The target is an Rrf2 family transcriptional regulator from Magnetococcales: MLKFSKKLLYAIEAVVDIAYNSGGEPVQIRDVTSRQGVPQRYLEQVMQRLVRSGILKGIRGPRGGYLLGRERSKICVGDVARVVMEMNQDDDLLDRERITSGPIGHQVVQPLWLEFQEEILRMMDNITIEELTSRAFRKGIASEAYSRMTYSI

The starting design is a 94-residue minibinder: HKSEKEEEEEEKEEKLEELLKLFVAITQYLAEELQKEAIKYFEELAKATKDPKEVKEVALAFLKALQKADDEEADKKALKAFKKAVKKVAKENQ

The two are predicted to dock like this:
């Protein structure tokens, strides 16, 4: 089930941050955590699932970190949302027990909720990581590369 | 051991190469055609002046204009201004 949760928010932020700041080199989870203000342990679970799905690629070693697993024009927000939805299914066993309520719930309200979910996912499928990095640049957010060019060279 | 002049030239070449790498990374958000053209003019700028400080100054003016652009038409306008600046530097160094 799609939830507008911290987990989803942080997953999208992490993918965009990696896309925006990689410059062709792996981005360390510690740097994502520092820039976004998210505890590293929380991100580790999400990042592992994002790597498994092919959205991210993990690079081992002292120069390791994360890269996008494919072109940012070929990753949409809906792809990230589906990974988080799979994680939520693993955690929502108690919610499945609640789904056994009366026939109005099963036959009317729950189907309606699924219709809303499909519409929201369609909207998310129309927004790519490329578009989000473009928005970040136009908002004046400095990437690591921009900061290095401006202040270090 | 390298001469002092050879060391200075190598340092400038290293800085120019790093500036190109950063420029490519920063401009990745642009439409592919626009990015390719921007990189082409960056390389012409670097060849014309061979001064990392001047390359940085001209490139940053372009990038600042791109940050203020709100659509592709404005991106193209910023690129046109960048091309003009590069041609001016090339003329001044001939």
């Amino acid at each position: 089930m799609l939830k507008f949760s911290k987990k989803l928010l942080y997953a999208i932020e992490a993918v965009v941050d990696i896309a925006y700041n990689s410059g062709g080199e792996p981005v360390q989870i510690r740097d994502v955590t520092s820039r976004q203000g998210v505890p590293q342990r929380y991100l580790e679970q999400v990042m592992q699932r994002l790597v498994r799905s092919g959205i991210l690629k993990g690079i081992r070693g002292p120069r390791g970190g994360y890269l996008l697993g494919r072109e940012r024009s070929k990753i949409c927000v809906g792809d990230v949302a589906r990974v988080v939805m799979e994680m939520n299914q693993d955690d929502d066993l108690l919610d499945r027990e609640r789904i056994t309520s009366g026939p109005i719930g099963h036959q009317v309200v729950q189907p309606l909720w699924l219709e809303f979910q499909e519409e929201i996912l369609r909207m998310m499928d129309n927004i790519t990581i490329e578009e989000l990095t473009s928005r970040a640049f136009r908002k004046g957010i400095a990437s690591e590369a921009y900061s290095r060019m401006t202040y270090s060279i | 051991h390298k001469s002092e002049k050879e060391e200075e030239e190598e340092e400038k070449e290293e800085k120019l190469e790093e500036l190109l790498k950063l420029f490519v990374a920063i401009t990745q958000y642009l439409a592919e055609e626009l990015q390719k053209e921007a990189i082409k003019y960056f390389e012409e700028l670097a060849k014309a002046t061979k001064d990392p400080k001047e390359v940085k100054e001209v490139a940053l003016a372009f990038l600042k204009a791109l940050q203020k652009a709100d659509d592709e038409e404005a991106d193209k306008k910023a690129l046109k201004a960048f091309k003009k600046a590069v041609k001016k530097v090339a003329k001044e160094n001939q």

The site lies mainly on helices near the target's C-terminus. Target residues Phe137, Ala145, Tyr146 and Met149 form a largely nonpolar surface, with Arg138 and Arg148 supplying positive charge and Ile153 ending the chain. The binder lays its first and third helices against this surface, while its Glu18 pairs with the target's Arg148 and its Asp75 with Arg138. All the structures and outcomes described here are computed, and none has been measured in an experiment.

## Variant 1: Asp71Trp

Asp71 sits in a binder loop and only grazes the target's Arg138. With tryptophan in its place, predicted affinity is lower. The indole ring makes no more contact with Arg138 than the aspartate does, so the edit may trade a useful negative charge near the arginine for exposed nonpolar bulk. The starting design remains the best design so far.

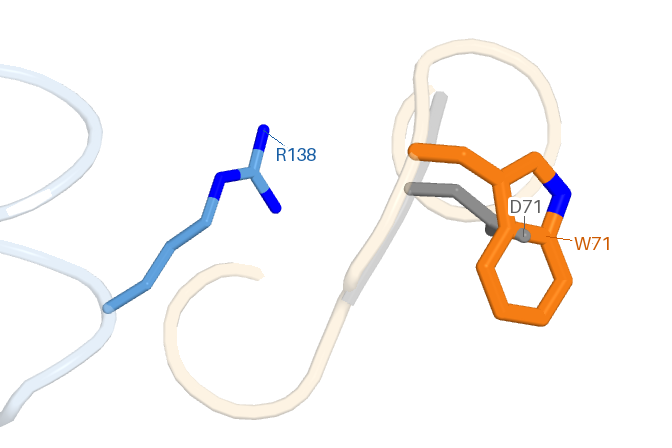
Asp71Trp beside the target's Arg138, with the old side chain in gray, the new one in orange and target residues in blue. Dashes in these pictures mark polar contacts in a single prediction; the text follows the consensus of the predictions, so the two can differ.

## Variant 2: Ile26Lys

Ile26, on the binder's first helix, rests against the target's Phe137, Ala145, Tyr146 and Met149. The lysine variant is a far poorer predicted binder and has no reliable modelled pose. A flexible, charged side chain probably cannot reproduce isoleucine's fit, and burying its amino group among these residues would be costly.

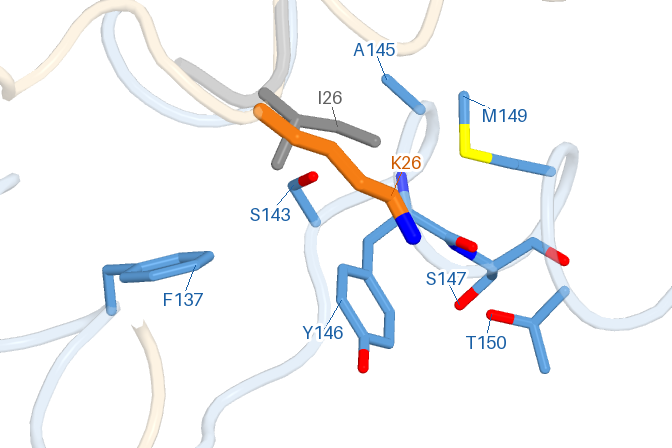
Ile26Lys laid onto the earlier design's pose, with target residues including Phe137, Ala145, Tyr146 and Met149.

## Variant 3: Leu63Lys

On the third helix, the binder's Leu63 makes only light contact with the target's Phe137, Tyr146 and Met149. Changing it to lysine gives a variant that scores far below the starting design, and its placement on the target is uncertain. Even a lightly touching leucine may help seal a nonpolar interface or hold the binder's helices together, and a charge would suit neither role.

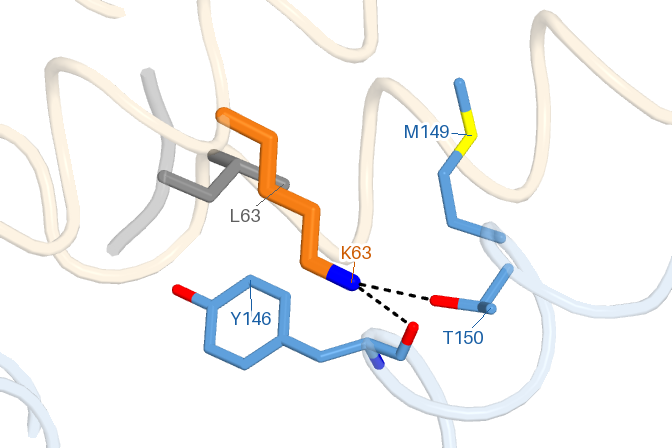
Leu63Lys near the target's Tyr146, Met149 and Thr150.

## Variant 4: Ile26Met

This edit puts methionine in place of the binder's Ile26, the residue that meets the target's Phe137, Ala145, Tyr146 and Met149. Predicted affinity is much lower, and no dependable pose emerges. Since methionine is also nonpolar, the likely difficulty is shape: a long, unbranched chain replaces a compact one that branches close to the backbone.

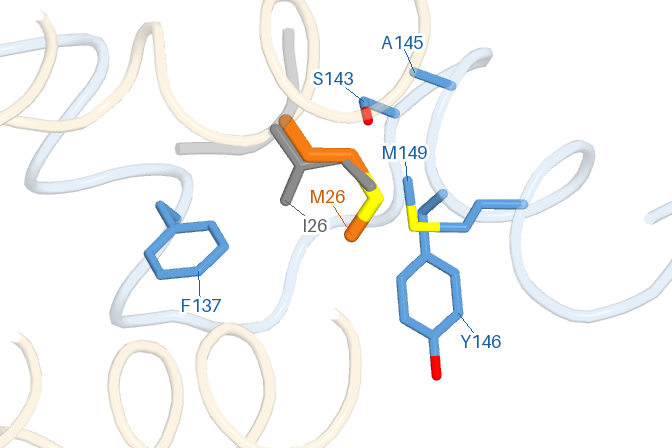
Ile26Met with the target's Phe137, Ala145, Tyr146 and Met149.

## Variant 5: Gln28Met

The binder's Gln28, late in the first helix, leans on the target's Arg72 and hydrogen-bonds to it through the backbone. The methionine variant scores about level with the starting design and is not carried forward. The backbone bond survives, but the packing on Arg72 goes, as does a salt bridge from the binder's Lys21 to the target's Glu25. Neither lost contact seems to contribute much.

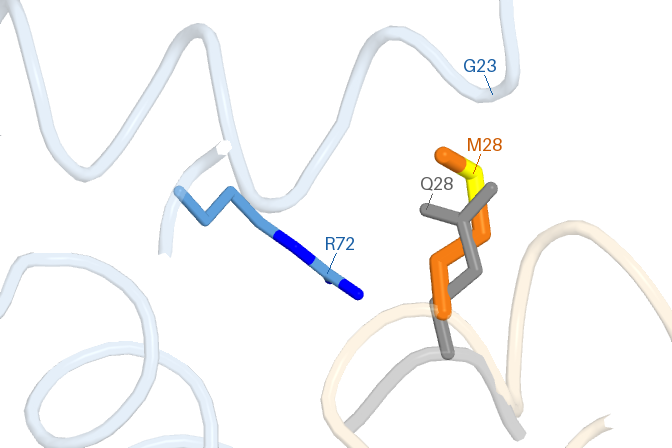
Gln28Met near the target's Gly23 and Arg72.

## Variant 6: Tyr29Leu

Tyr29 ends the binder's first helix and lies against the target's Ser134 and Phe137. With leucine here, the design is a better predicted binder and becomes the best design so far. Leu29 keeps contact with Phe137 and meets the target's Tyr20 and Thr133 instead of Ser134. It may sit more comfortably against that ring and the threonine methyl group than tyrosine does in its own position. The gain comes despite the loss of the salt bridge between binder Lys21 and target Glu25.

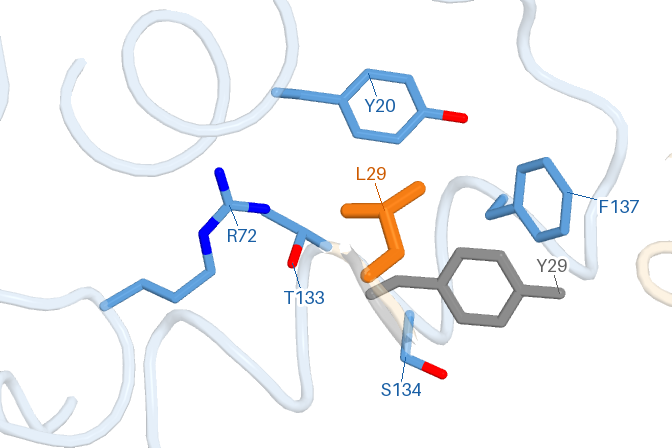
Tyr29Leu among the target's Tyr20, Thr133, Ser134 and Phe137.

## Variant 7: Leu22Asp

In the design that now carries Leu29, Leu22 of the first helix contacts the target's Ala145, Arg148 and Met149. Aspartate at this position scores below the best design so far. It forms a salt bridge with Arg148 but no longer reaches Met149. The binder's Glu18 meanwhile loses both its own bridge to Arg148 and its contact with Ile153, and binder Lys56 loses its hydrogen bond to Ile153. The new ion pair appears merely to displace an existing one, at the cost of nonpolar contact.

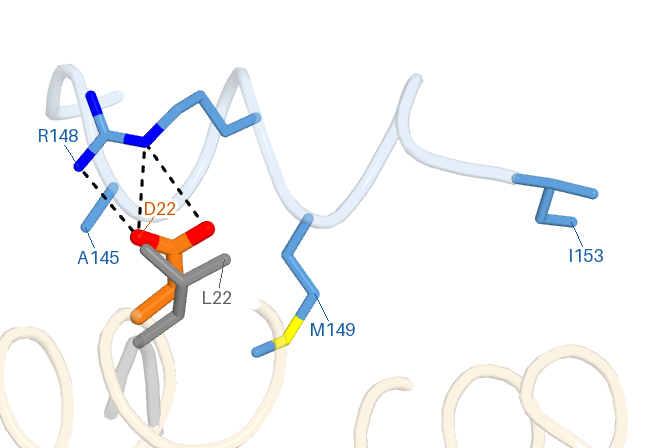
Leu22Asp with the target's Ala145, Arg148, Met149 and Ile153.

## Variant 8: Lys56Tyr

From the third helix, the binder's Lys56 lies along the target's Thr150 and Ile153 and hydrogen-bonds to the backbone of both. Replacing it with tyrosine leaves predicted affinity far lower and the binding pose unresolved. Lysine's flexible chain and charged tip are well suited to backbone oxygens at the end of a helix. A rigid, neutral ring probably cannot serve them in the same way.

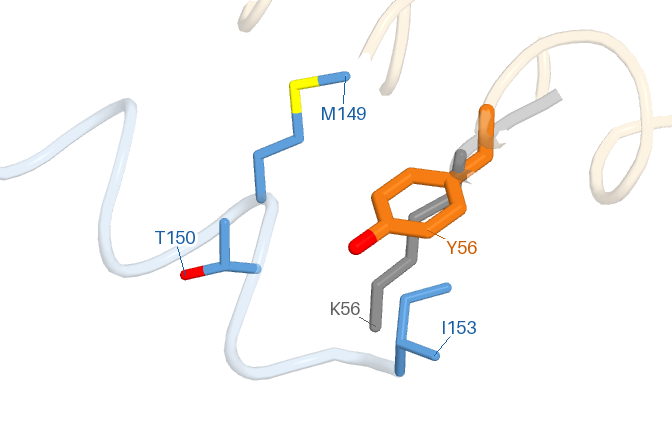
Lys56Tyr beside the target's Met149, Thr150 and Ile153.

## Variant 9: Leu29Trp

The binder's Leu29, in contact with the target's Tyr20, Thr133 and Phe137, is exchanged for tryptophan. Predicted affinity is essentially unchanged, and leucine stays. Trp29 lies against Ser134, Phe137 and Arg138, while binder Gln28 regains its packing on the target's Arg72. Leucine's advantage over tyrosine is therefore unlikely to be a simple matter of smaller size. The position seems to allow different packing arrangements of similar value.

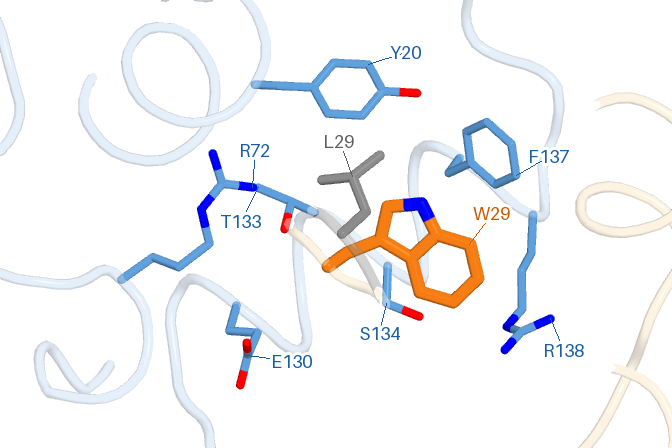
Leu29Trp with target residues including Tyr20, Thr133, Ser134, Phe137 and Arg138.

## Variant 10: Gln67Ile

Gln67, on the binder's third helix, nestles against the target's Phe137 and Tyr146, hydrogen-bonding to the backbone of the first and also to the second. The isoleucine variant is a much poorer predicted binder, for which no trustworthy pose is found. Isoleucine has no side-chain hydrogen-bonding groups, so it may leave polar target atoms covered but without a partner. Its branched shape may also fit badly.

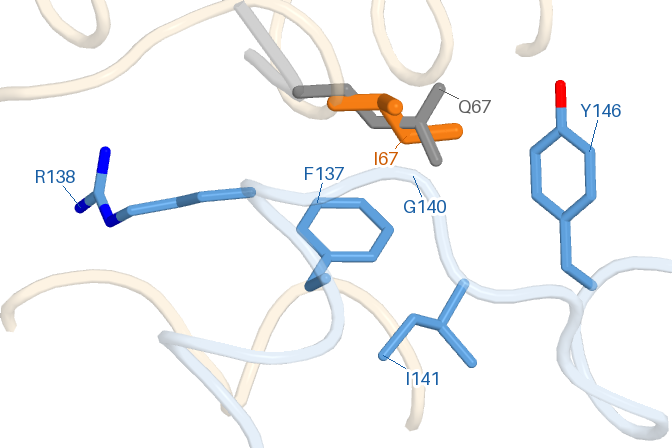
Gln67Ile near the target's Phe137, Arg138 and Tyr146.

## Variant 11: Ile26Met

Methionine again replaces the binder's Ile26, this time with Leu29 present and the isoleucine still against the target's Phe137, Ala145, Tyr146 and Met149. The variant scores far below the best design so far. Here a pose is available: Met26 touches Ala145 and Tyr146 but misses Phe137 and Met149, and binder Gln67 loses its packing and hydrogen bond with Tyr146. This supports the inference that isoleucine's shape lets it span the whole patch.

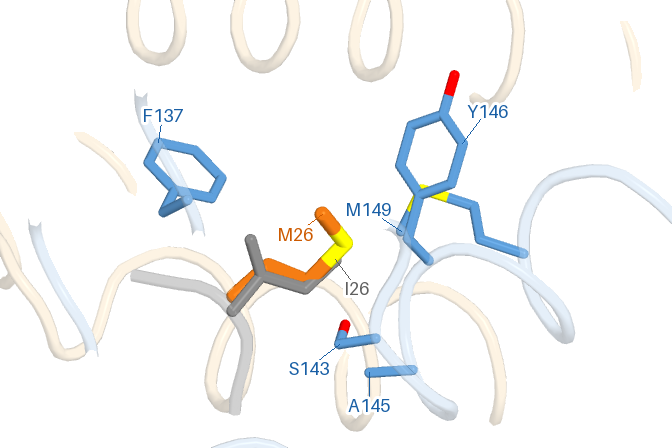
Ile26Met in the Leu29 design, with the target's Phe137, Ala145, Tyr146 and Met149.

## Variant 12: Ile26Pro

Proline is next to stand in for the binder's Ile26 and its contacts with the target's Phe137, Ala145, Tyr146 and Met149. Predicted affinity is far lower, and the complex cannot be modelled with confidence. The short ring probably leaves much of the patch uncovered, and proline lacks the backbone NH needed for regular hydrogen bonding within the helix.

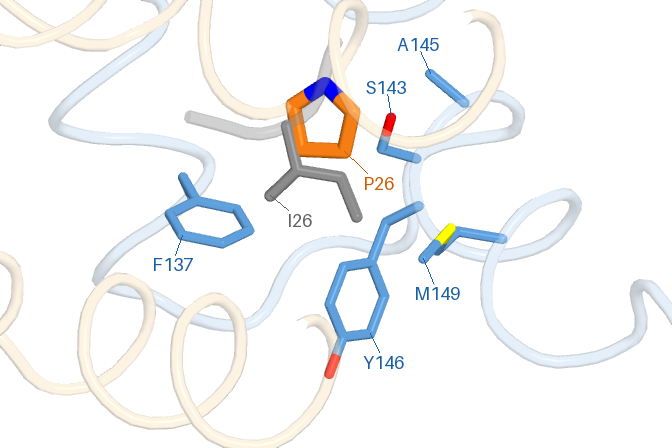
Ile26Pro facing the target's Phe137, Ala145, Tyr146 and Met149.

## Variant 13: Leu30Trp

Leu30 lies in the loop after the binder's first helix and just brushes the target's Glu130. Tryptophan here makes a poorer predicted binder. The new ring reaches the target's Phe137, but binder Gln67 loses its packing and hydrogen bond with Tyr146. The added bulk may disturb the existing arrangement around Phe137 by more than the new contact repays.

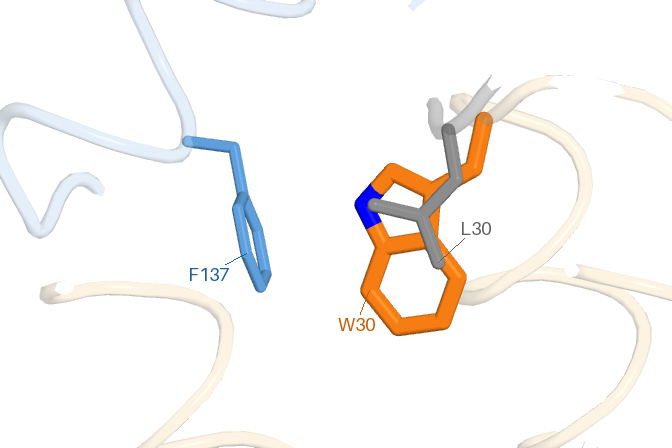
Leu30Trp beside the target's Phe137.

## Variant 14: Ala69Lys

Ala69, in the loop after the binder's third helix, hydrogen-bonds through its backbone to the target's Arg138. The lysine variant scores about the same as the best design so far and is not kept. The bond persists, as might be expected of one that needs no particular side chain. Binder Ile26 loses contact with the target's Met149, with no evident cost.

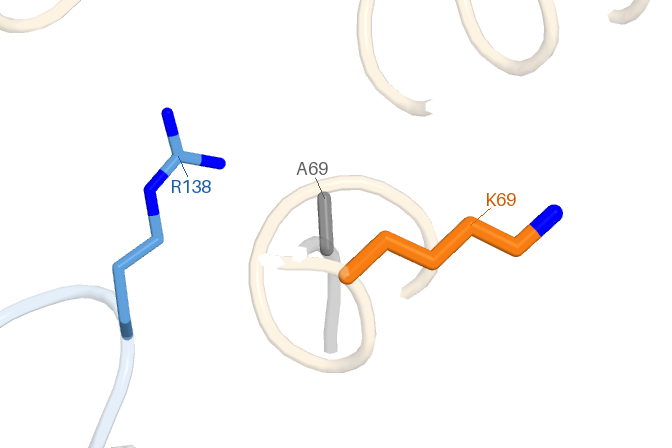
Ala69Lys next to the target's Arg138.

## Variant 15: Ile26Leu

This edit swaps the binder's Ile26 for its isomer leucine, moving the branch point of the side chain that contacts the target's Phe137, Ala145, Tyr146 and Met149. Predicted affinity is lower, though the drop is smaller than with lysine, methionine or proline. Leu26 retains all these partners except Phe137. Binder Leu66 also parts from Phe137, and Gln67 from Tyr146, although Gln28 picks up packing on the target's Arg72. A branched nonpolar chain seems to preserve part of the fit, with isoleucine's geometry needed for the rest.

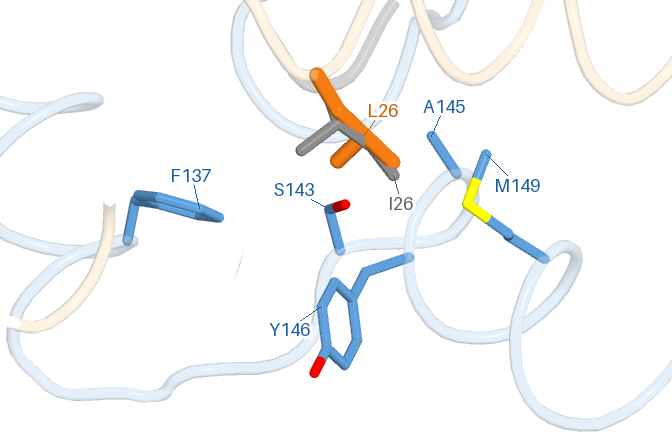
Ile26Leu with the target's Phe137, Ala145, Tyr146 and Met149.

## Variant 16: Ala69Met

The binder's Ala69, with its backbone hydrogen bond to the target's Arg138, now becomes methionine. There is no appreciable change in predicted affinity, and alanine is retained. The backbone bond again holds. Binder Gln67 loses its hydrogen bond to the target's Tyr146, which suggests that this bond alone does not account for the glutamine's importance.

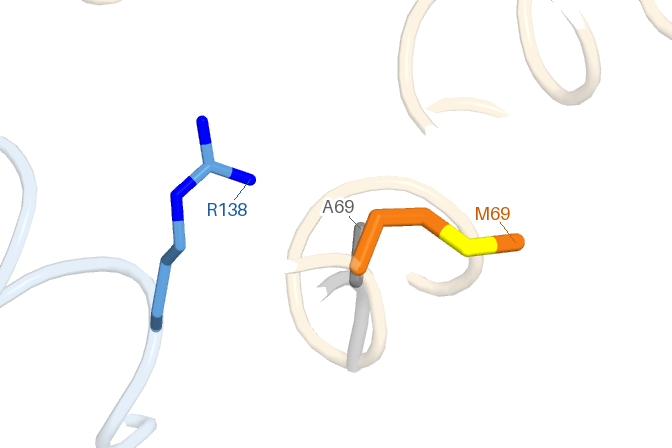
Ala69Met next to the target's Arg138.

## Variant 17: Ala31Pro

Ala31, in the loop after the binder's first helix, has no lasting contact with the target. With proline there, the variant scores above the best design so far and replaces it. Pro31 itself only skims the target's Glu130, Ser134 and Arg138, but its neighbours shift. Binder Leu29 gains backbone hydrogen bonds with Thr133 and Ser134 and gives up contact with Phe137, which Leu30 now meets. Proline restricts backbone rotation, so it may hold the loop in a shape that favors these interactions.

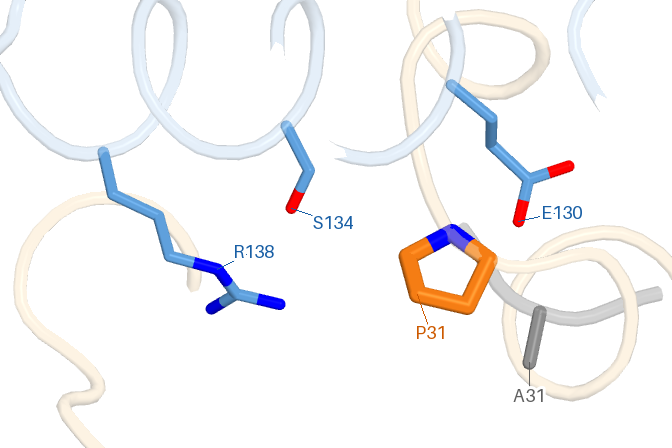
Ala31Pro near the target's Glu130, Ser134 and Arg138.

## What the target wants

The best design overall carries Tyr29Leu and Ala31Pro. It is a better predicted binder than the starting design, and its interface is modelled with confidence.

Its sequence is: HKSEKEEEEEEKEEKLEELLKLFVAITQLLPEELQKEAIKYFEELAKATKDPKEVKEVALAFLKALQKADDEEADKKALKAFKKAVKKVAKENQ

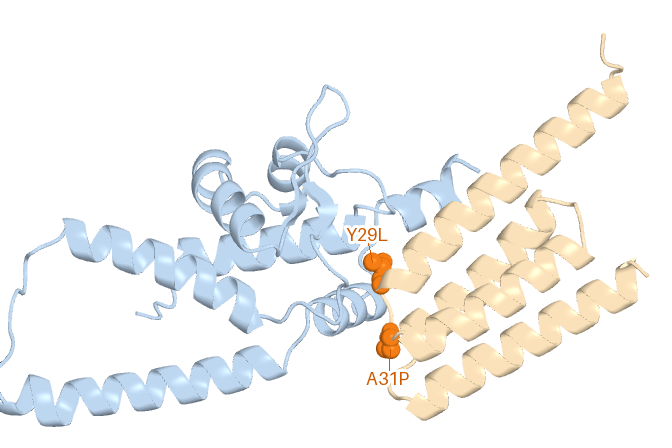
The final complex, with the target in pale blue, the binder in pale orange and the side chains that differ from the start as orange spheres.

The predictions favor a closely fitted nonpolar center over the target's Phe137, Ala145, Tyr146 and Met149. Binder position 26 is best served by isoleucine, with even leucine falling short, and positions 22 and 63 favor leucine over the charged residues tried. Around this center, the favored polar residues are Lys56, which bonds to the backbone of the target's Thr150 and Ile153, and Gln67, which bonds to that of Phe137. The binder's Glu18 and Asp75 keep their salt bridges to the target's Arg148 and Arg138, though neither is tested directly.

Where the binder's first helix ends, the predictions favor leucine at 29, with tryptophan comparable before the proline is added, and proline at loop position 31. Positions 28 and 69, which bond through the backbone, tolerate the side chains tried. The things to avoid are charge in the nonpolar center, methionine or proline at 26, tyrosine at 56, isoleucine at 67, and tryptophan at loop positions 30 and 71.